The target is an archaeal SprT-like domain-containing protein, and the sequence used here may be a single domain of it.

Target sequence: MRDNNWLESTFETIYEKLIPEIERENEITIRFGKFWKNKFGQISLQKDGSSQILINSFFRNKEIPEYIIHTTIAHELIHYMHGFQSPREQQFRYPHQGNIVNKELKKRGFGQLLELEKNWVRTIWWPTHKSLSSQRKSHMLFTD

The binder was a nanobody (VHH) of 112 residues, numbered sequentially along its chain and not by an antibody scheme.

Starting design: EVQLVESGGGLVQAGGSLRLSCVASGITISNNVMAWYRQPPGNERDWVATILLDLLYYADSVKGRFTVSRDNAKNTLYLQMNSLEPEDTATYYCWDNENQIWGQGTLVTVSS

The two are predicted to dock like this:
């Protein structure tokens, strides 16, 4: 199982490659969050002024490719850069208007990772989620 | 003046190995997103591998057989190709994402 220390190290690597020119105007934290079916991650501005990134806790399982976590972190960091859930000036009215996230990711060299993610989601994620959800429920019922 | 030059292509038997080199001049590639693509005869150019700082990504068809690497001192990108198959026959191209340039390509032919 991947842990939050691994996730924090991975976050720093992705930050350095994706948006190295962007100064952090607040604290940005990352950890594994909830078990989601339809969400890979989220970013939210906290009451203490920090921005928190949560990554789907199903992604702790090493069956999930690392590049899925990389693209998820990258996606949330583009929101941060655009001023969503961030102290930065908001650059757009809506976070996903006009394909602005994917356009920025492609410009920054993440285009092939987006294609890998798209293919994986289409063919692998849904069966994988079903399997992992069944294992989690079975574990809770029959083991301590 | 800015260019990428691939080398190391040639004829090899199935199961063999080759190492491709992509030497950059007029630019420094040490922190750039770099990639290898290949174009099989009569087909479209396909993505092979990407190096993004210390992160490595591979197409499913080459995973476990090919390794991308970079030597910053030589300003050179490499593609180590092992367990070659006839389906790997293609012209291989180096790509620098930051400068948006391709190399001229090097032909790899894998015979059965």
């Amino acid at each position: 199982m991947r842990d939050n220390n691994w996730l924090e190290s991975t976050f720093e690597t992705i930050y350095e490659k994706l948006i190295p020119e962007i100064e952090r105007e607040n604290e940005i934290t990352i950890r594994f969050g909830k078990f989601w079916k339809n969400k890979f991650g989220q970013i939210s501005l906290q009451k203490d002024g920090s921005s928190q990134i949560l990554i789907n806790s199903f992604f702790r399982n090493k069956e999930i490719p690392e590049y899925i976590i990389h693209t998820t972190i990258a996606h949330e960091l583009i929101h941060y850069m655009h001023g969503f859930q961030s102290p930065r000036e908001q650059q757009f009215r809506y976070p996903h208007q006009g394909n602005i996230v994917n356009k920025e990711l492609k410009k920054r060299g993440f285009g092939q990772l987006l294609e890998l993610e798209k293919n994986w989601v289409r063919t692998i994620w849904w069966p994988t989620h079903k399997s992992l959800s069944s294992q989690r429920k079975s574990h809770m019922l029959f083991t301590d | 003046e800015v260019q990428l030059v691939e080398s190391g292509g040639g004829l090899v038997q199935a199961g063999g190995s080759l190492r491709l080199s992509c030497v950059a001049s007029g630019i420094t590639i040490s922190n750039n997103v770099m990639a290898w693509y290949r174009q099989p005869p009569g087909n479209e150019r396909d993505w092979v591998a990407t190096i993004l700082l210390d992160l490595l990504y591979y197409a499913d068809s080459v995973k476990g057989r090919f390794t991308v690497s970079r030597d910053n001192a030589k300003n050179t990108l490499y593609l180590q190709m092992n367990s070659l198959e006839p389906e790997d026959t293609a012209t291989y191209y180096c790509w620098d994402n930051e400068n948006q340039i391709w190399g001229q390509g090097t032909l790899v032919t894998v015979s059965s």

The target site was mostly helical, taking in T13, I14, K17 and L18, then E66, Y67 and H70, and a stretch from R108 to L116 with G109 in a loop. All structures and binding outcomes described here were computed, not measured. The starting design had no reliable modelled pose on the target.

## Round 1: E98R

E98R reversed a charge in the binder's CDR3. With the starting pose uncertain, E98 had no known partners. The variant ranked worse and was dropped. It could not be placed reliably either, so there were no contacts to explain the result.

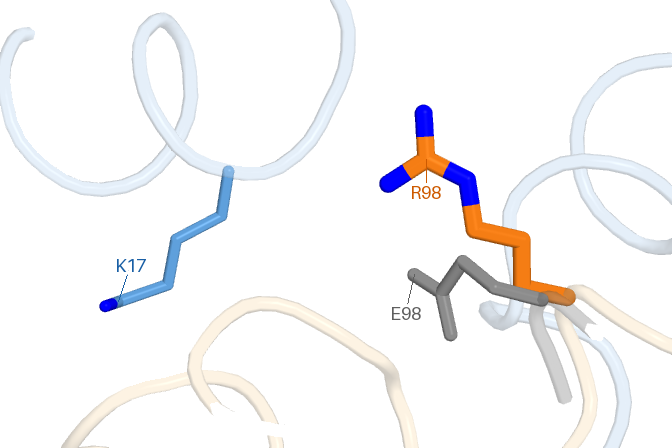
E98R near target K17, with the old side chain in gray, the new one in orange and target residues in blue. Dashes in these pictures mark polar contacts in a single prediction; the text counts only contacts that most of the models share.

## Round 2: Y57R

In the binder's CDR2, Y57R exchanged an aromatic ring, whose contacts were likewise undefined, for a flexible, positively charged chain. The calculation disfavored it, and the starting design was retained. The pose remained unsettled, leaving the cause open.

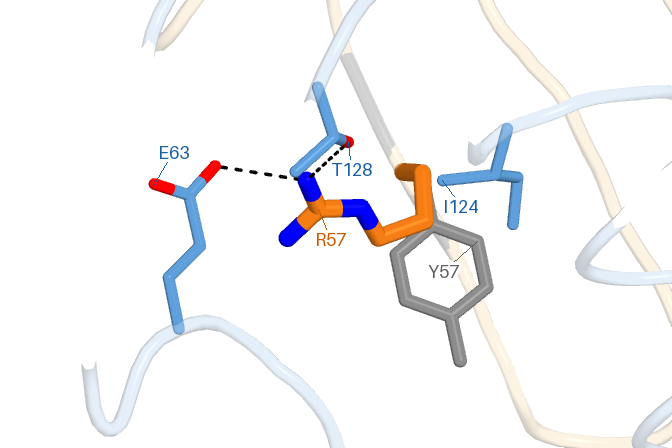
Y57R with target E63, I124 and T128, the old binder overlaid on the new pose.

## Round 3: L55F

L55F put an aromatic ring in place of a CDR2 leucine that had no assignable contacts. This was predicted to be advantageous, and it became the best design so far. A credible pose emerged, with F55 against target T13, I14 and H70. The broad, flat ring probably covered this patch between helices better than leucine could.

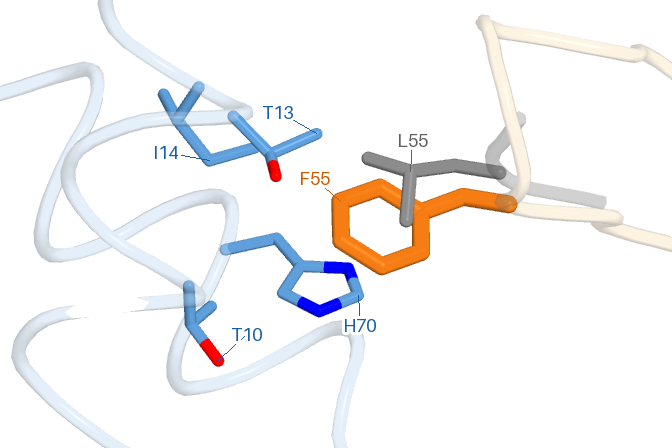
L55F with target T10, T13, I14 and H70.

## Round 4: L53N

On the L55F background, L53N made a CDR2 position polar where leucine had rested against target T13 and K17. The variant ranked far worse and was discarded. The model no longer settled on a pose. Lysine has a long hydrocarbon stem beneath its charge, and asparagine was probably a poor cover for it.

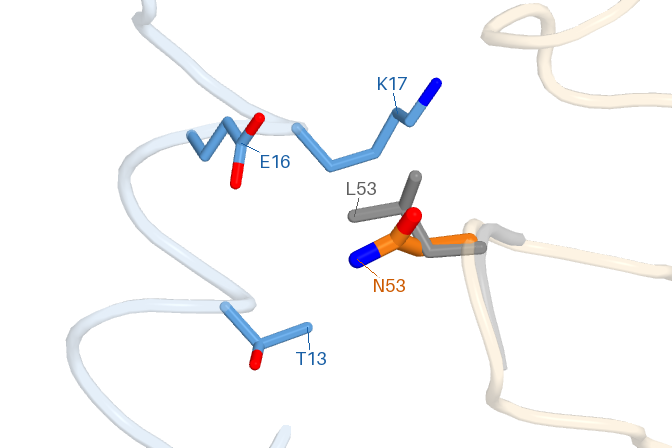
L53N with target T13, E16 and K17.

## Round 5: Y57F

Y57F removed only the hydroxyl of binder Y57, which now lay against target Y67, H70 and L113 and hydrogen-bonded to H70. The substitution was predicted to be highly damaging, so tyrosine stayed. No dependable pose remained. Because the ring was preserved, the likeliest cause was loss of the hydrogen bond.

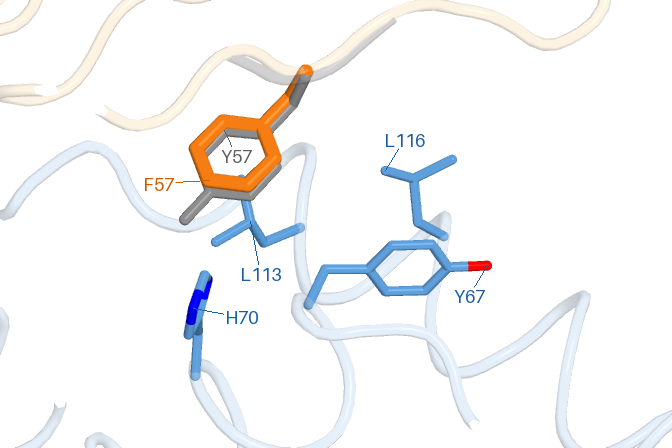
Y57F overlaid on the earlier design's pose, with target Y67, H70, L113 and L116.

## Round 6: L53R

L53R introduced a long, charged side chain where the binder's leucine met target T13 and K17. The calculation strongly disfavored it, and L55F alone remained the best design so far. The pose became uncertain. Repulsion from K17 may have contributed, but neutral asparagine had also fared badly, suggesting a more general need for nonpolar surface.

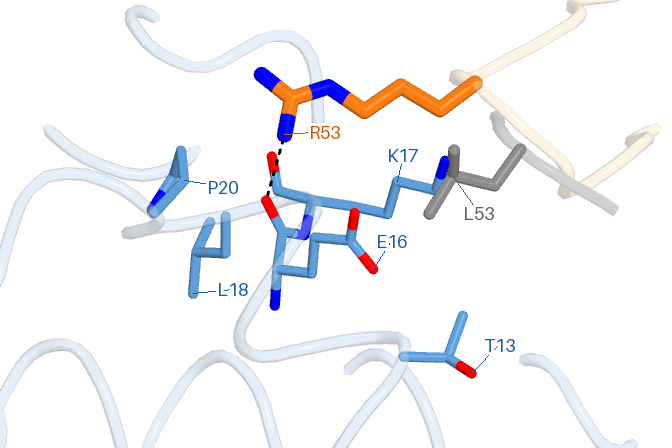
L53R with target T13, E16, K17, L18 and P20.

## Round 7: L52M

L52M replaced a branched CDR2 side chain, in contact with target K17 and F110, with an unbranched, more flexible one. The modelled interaction got much stronger, and L52M/L55F became the best design so far.

M52 kept F110 and touched L113 instead of K17. Elsewhere, binder Y37 and T50 gained hydrogen bonds to target Q112, and binder W47 traded its contact with Q112 for one with target Y67. Binder V33 lost target K17, and binder L53 lost target T13. Methionine's flexibility may have let the whole nanobody reseat, so the gain need not have come from its own contacts alone.

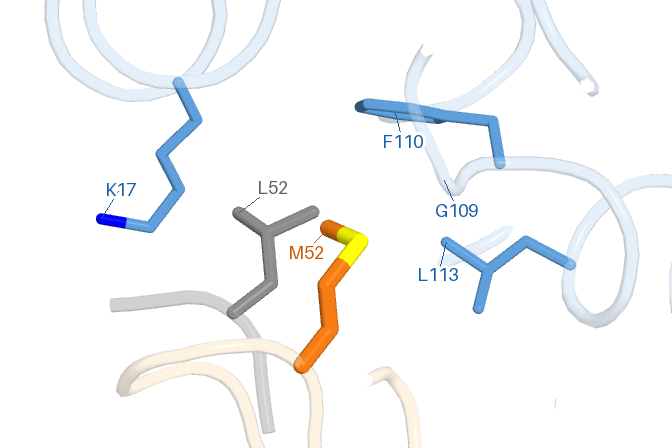
L52M with target K17, G109, F110 and L113.

## Round 8: E98Q

E98Q neutralized the CDR3 glutamate, which only grazed target G109, while keeping its shape. It ranked far worse and was not carried forward. Q98 made no persistent contact with the target, but so marginal a change in contacts did not explain the drop. Since arginine had also been disfavored here, the negative charge may have mattered, perhaps through longer-range attraction to basic target residues.

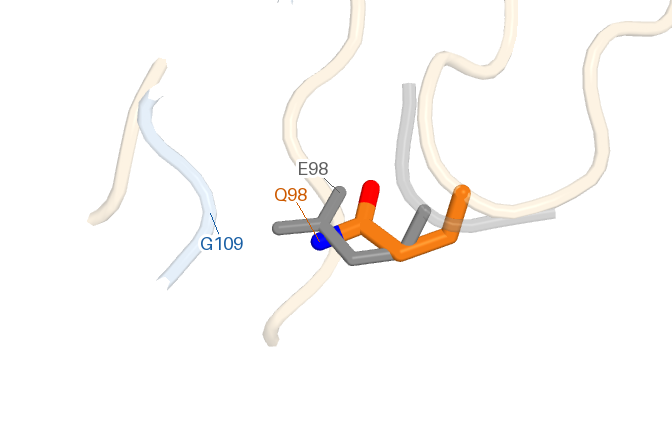
E98Q with target G109.

## Round 9: L53W

L53W placed a large, fused aromatic ring system at a binder position that by now touched only target K17. The calculation strongly favored it, making L52M/L53W/L55F the best design so far. W53 retained K17 and also reached target L18 and F110. The indole probably bridged the lysine stem and these hydrophobic side chains, burying surface that leucine had left open.

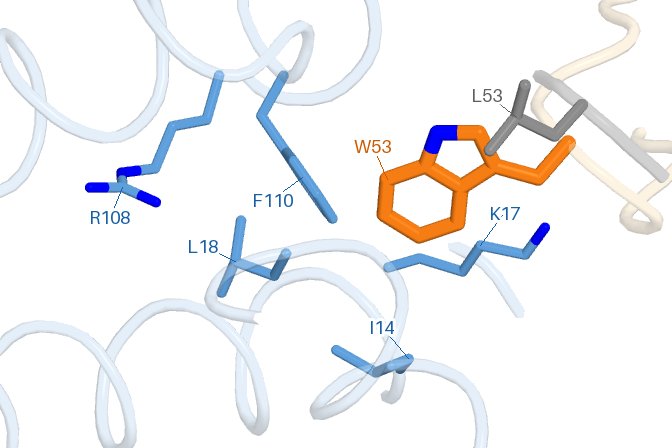
L53W with target I14, K17, L18, R108 and F110.

## Round 10: W53Y

W53Y substituted a single ring with a hydroxyl for the indole spanning target K17, L18 and F110. The modelled interaction got much weaker, and tryptophan was kept. Y53 touched K17 alone. Aromatic character was apparently insufficient without the width to reach L18 and F110.

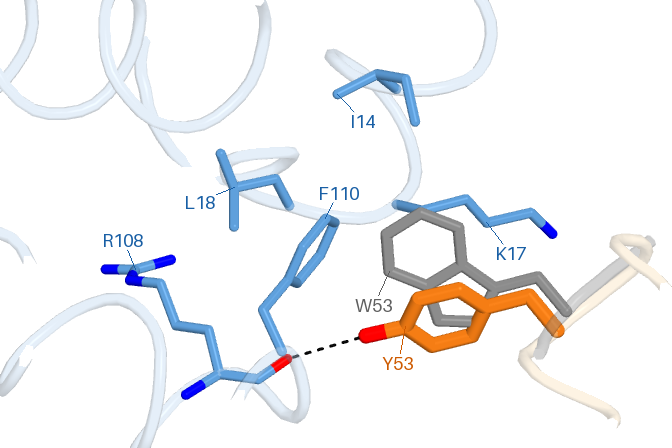
W53Y with target I14, K17, L18, R108 and F110.

## Round 11: Y57E

Y57E put a carboxylate in place of the binder tyrosine, which sat against target E66, Y67, H70 and L113 and still hydrogen-bonded to H70. This was predicted to be severely damaging and was rejected. The variant had no trustworthy pose. Glutamate can accept hydrogen bonds, but it lacked the ring's packing surface and would probably have brought like charge close to E66.

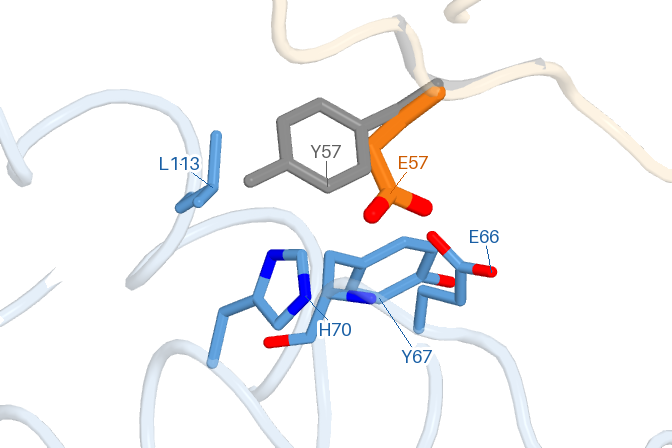
Y57E overlaid on the earlier design's pose, with target E66, Y67, H70 and L113.

## Round 12: T50D

Binder T50, in CDR2, both nestled against target Q112 and hydrogen-bonded to it, and T50D made this position acidic. The variant ranked far below the best design so far and was set aside. Its placement was unresolved. Aspartate lacks threonine's methyl and hydroxyl groups, and burying its charge would probably have been costly.

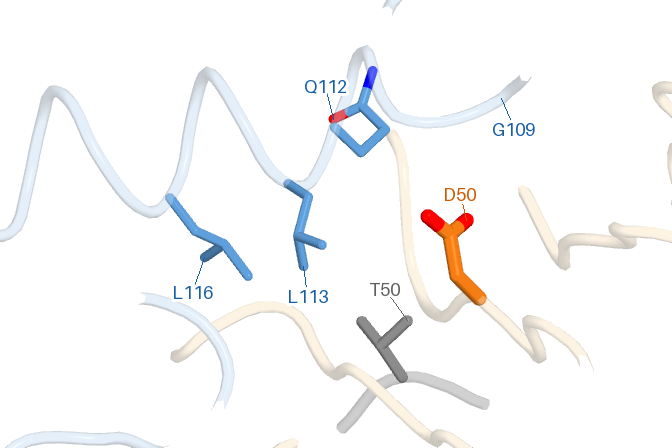
T50D with target G109, Q112, L113 and L116.

## Round 13: W53I

W53I exchanged the binder's indole, lying across target K17, L18 and F110, for a compact aliphatic side chain. It was heavily disfavored by the calculation, so W53 stayed. Like leucine and tyrosine in this background, isoleucine reached only K17. The position seemed to reward breadth as well as hydrophobicity.

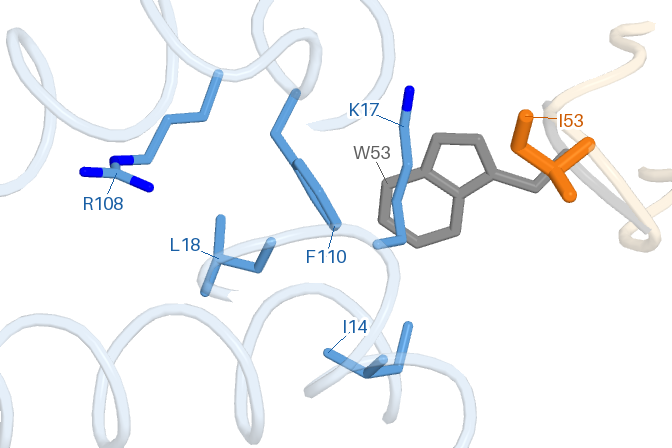
W53I with target I14, K17, L18, R108 and F110.

## Round 14: F55V

F55V shortened the binder side chain that covered target T13, I14 and H70. The modelled interaction weakened sharply, and phenylalanine was retained. V55 merely brushed H70, and binder W53 also lost its contact with target L18. The F55 ring therefore seemed both to fill its own patch and to help hold the rest of CDR2 in place.

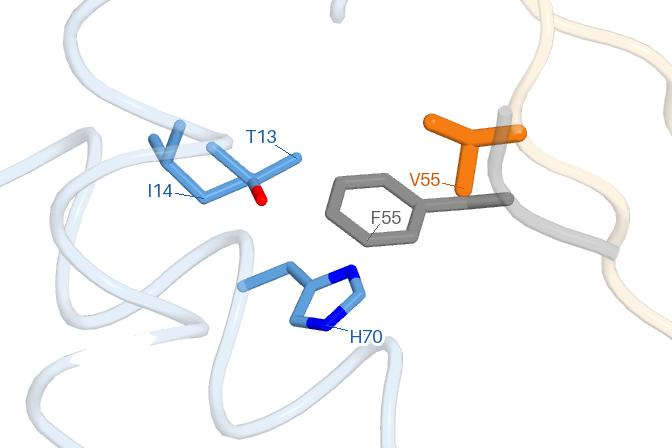
F55V with target T13, I14 and H70.

## Round 15: M52G

M52G removed the binder side chain that rested on target F110 and L113. The prediction was that this would be very damaging, and methionine stayed. No pose could be assigned with confidence. Glycine probably left a gap over these hydrophobic residues and may also have loosened the loop.

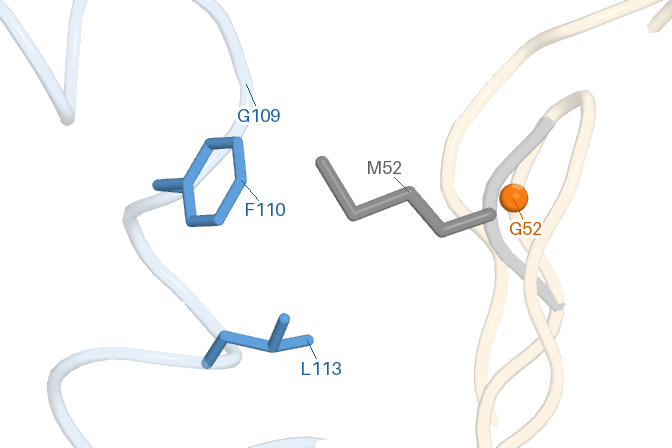
M52G overlaid on the earlier design's pose, with target G109, F110 and L113.

## Round 16: F55S

F55S set a small, polar side chain where the binder's ring met target T13, I14 and H70. It ranked much worse and was not adopted. Unlike the valine variant, it had no reliable pose at all. Serine presumably offered too little size and too little nonpolar surface for this patch.

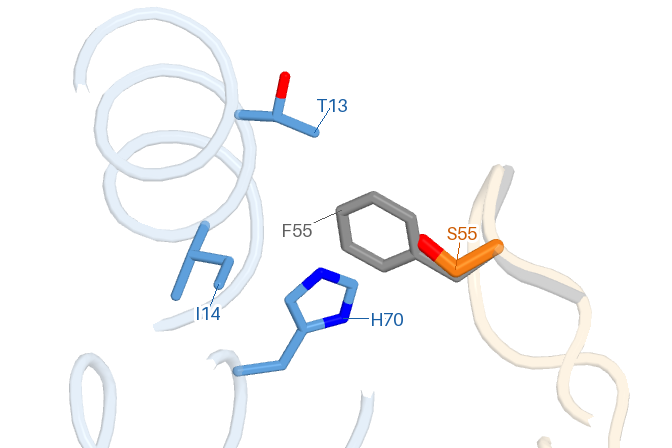
F55S overlaid on the earlier design's pose, with target T13, I14 and H70.

## Round 17: Y57W

Y57W enlarged the binder ring that contacted target E66, Y67, H70 and L113, removing the hydroxyl along the way. The calculation disfavored it by a wide margin, and Y57 was kept. The pose was again uncertain. The indole may have been too bulky, and its NH probably could not reproduce tyrosine's hydrogen bond to H70.

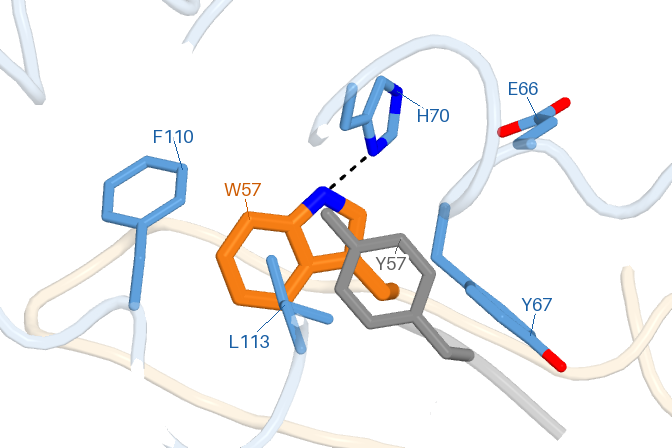
Y57W with target E66, Y67, H70, F110 and L113.

## The resulting design

The best design overall carried L52M/L53W/L55F, all in CDR2. It ranked far better than the starting design and had a confidently predicted interface.

Final design: EVQLVESGGGLVQAGGSLRLSCVASGITISNNVMAWYRQPPGNERDWVATIMWDFLYYADSVKGRFTVSRDNAKNTLYLQMNSLEPEDTATYYCWDNENQIWGQGTLVTVSS

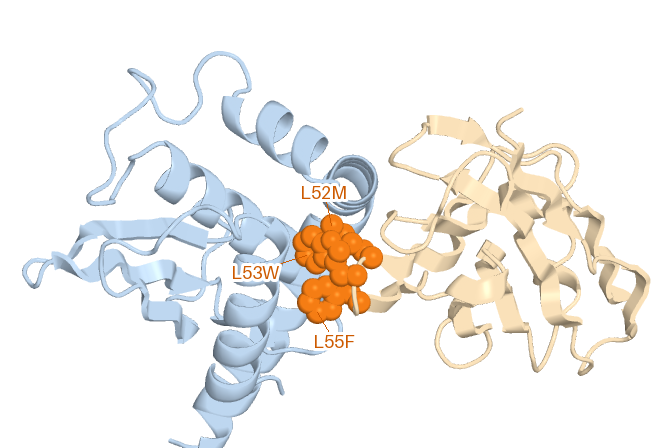
The whole final complex, with the target in pale blue, the binder in pale orange and the side chains that differ from the start as orange spheres.

## What this target wants from a binder

The predictions favored a CDR2 that presented large, mostly nonpolar side chains to the target's helices, with a distinct shape at each position. Binder position 52 did best with flexible methionine against target F110 and L113. Position 53 did best with tryptophan, the only residue tried there that spanned target K17, L18 and F110. Position 55 called for phenylalanine over target T13, I14 and H70. Position 57 favored tyrosine, which combined packing on target E66, Y67, H70 and L113 with a hydrogen bond to H70.

Target Q112 was the polar center of the modelled interface. Binder T50 and framework Y37 hydrogen-bonded to it, and CDR3 N97 bonded to its backbone. Binder W47 lay against target Y67 and L116, and CDR1 V33 against target G109. Of these binder residues only T50 was varied, so the importance of the others was untested. Glutamate was preferred at binder position 98, for reasons its contacts did not reveal.

The calculations argued against small side chains at binder positions 52, 53 and 55, against the charged replacements tried at 50, 53 and 57, and against removing the negative charge at 98. They also cautioned against treating aromatic residues as interchangeable, since tryptophan was favored over tyrosine at 53, while tyrosine was favored over both tryptophan and phenylalanine at 57.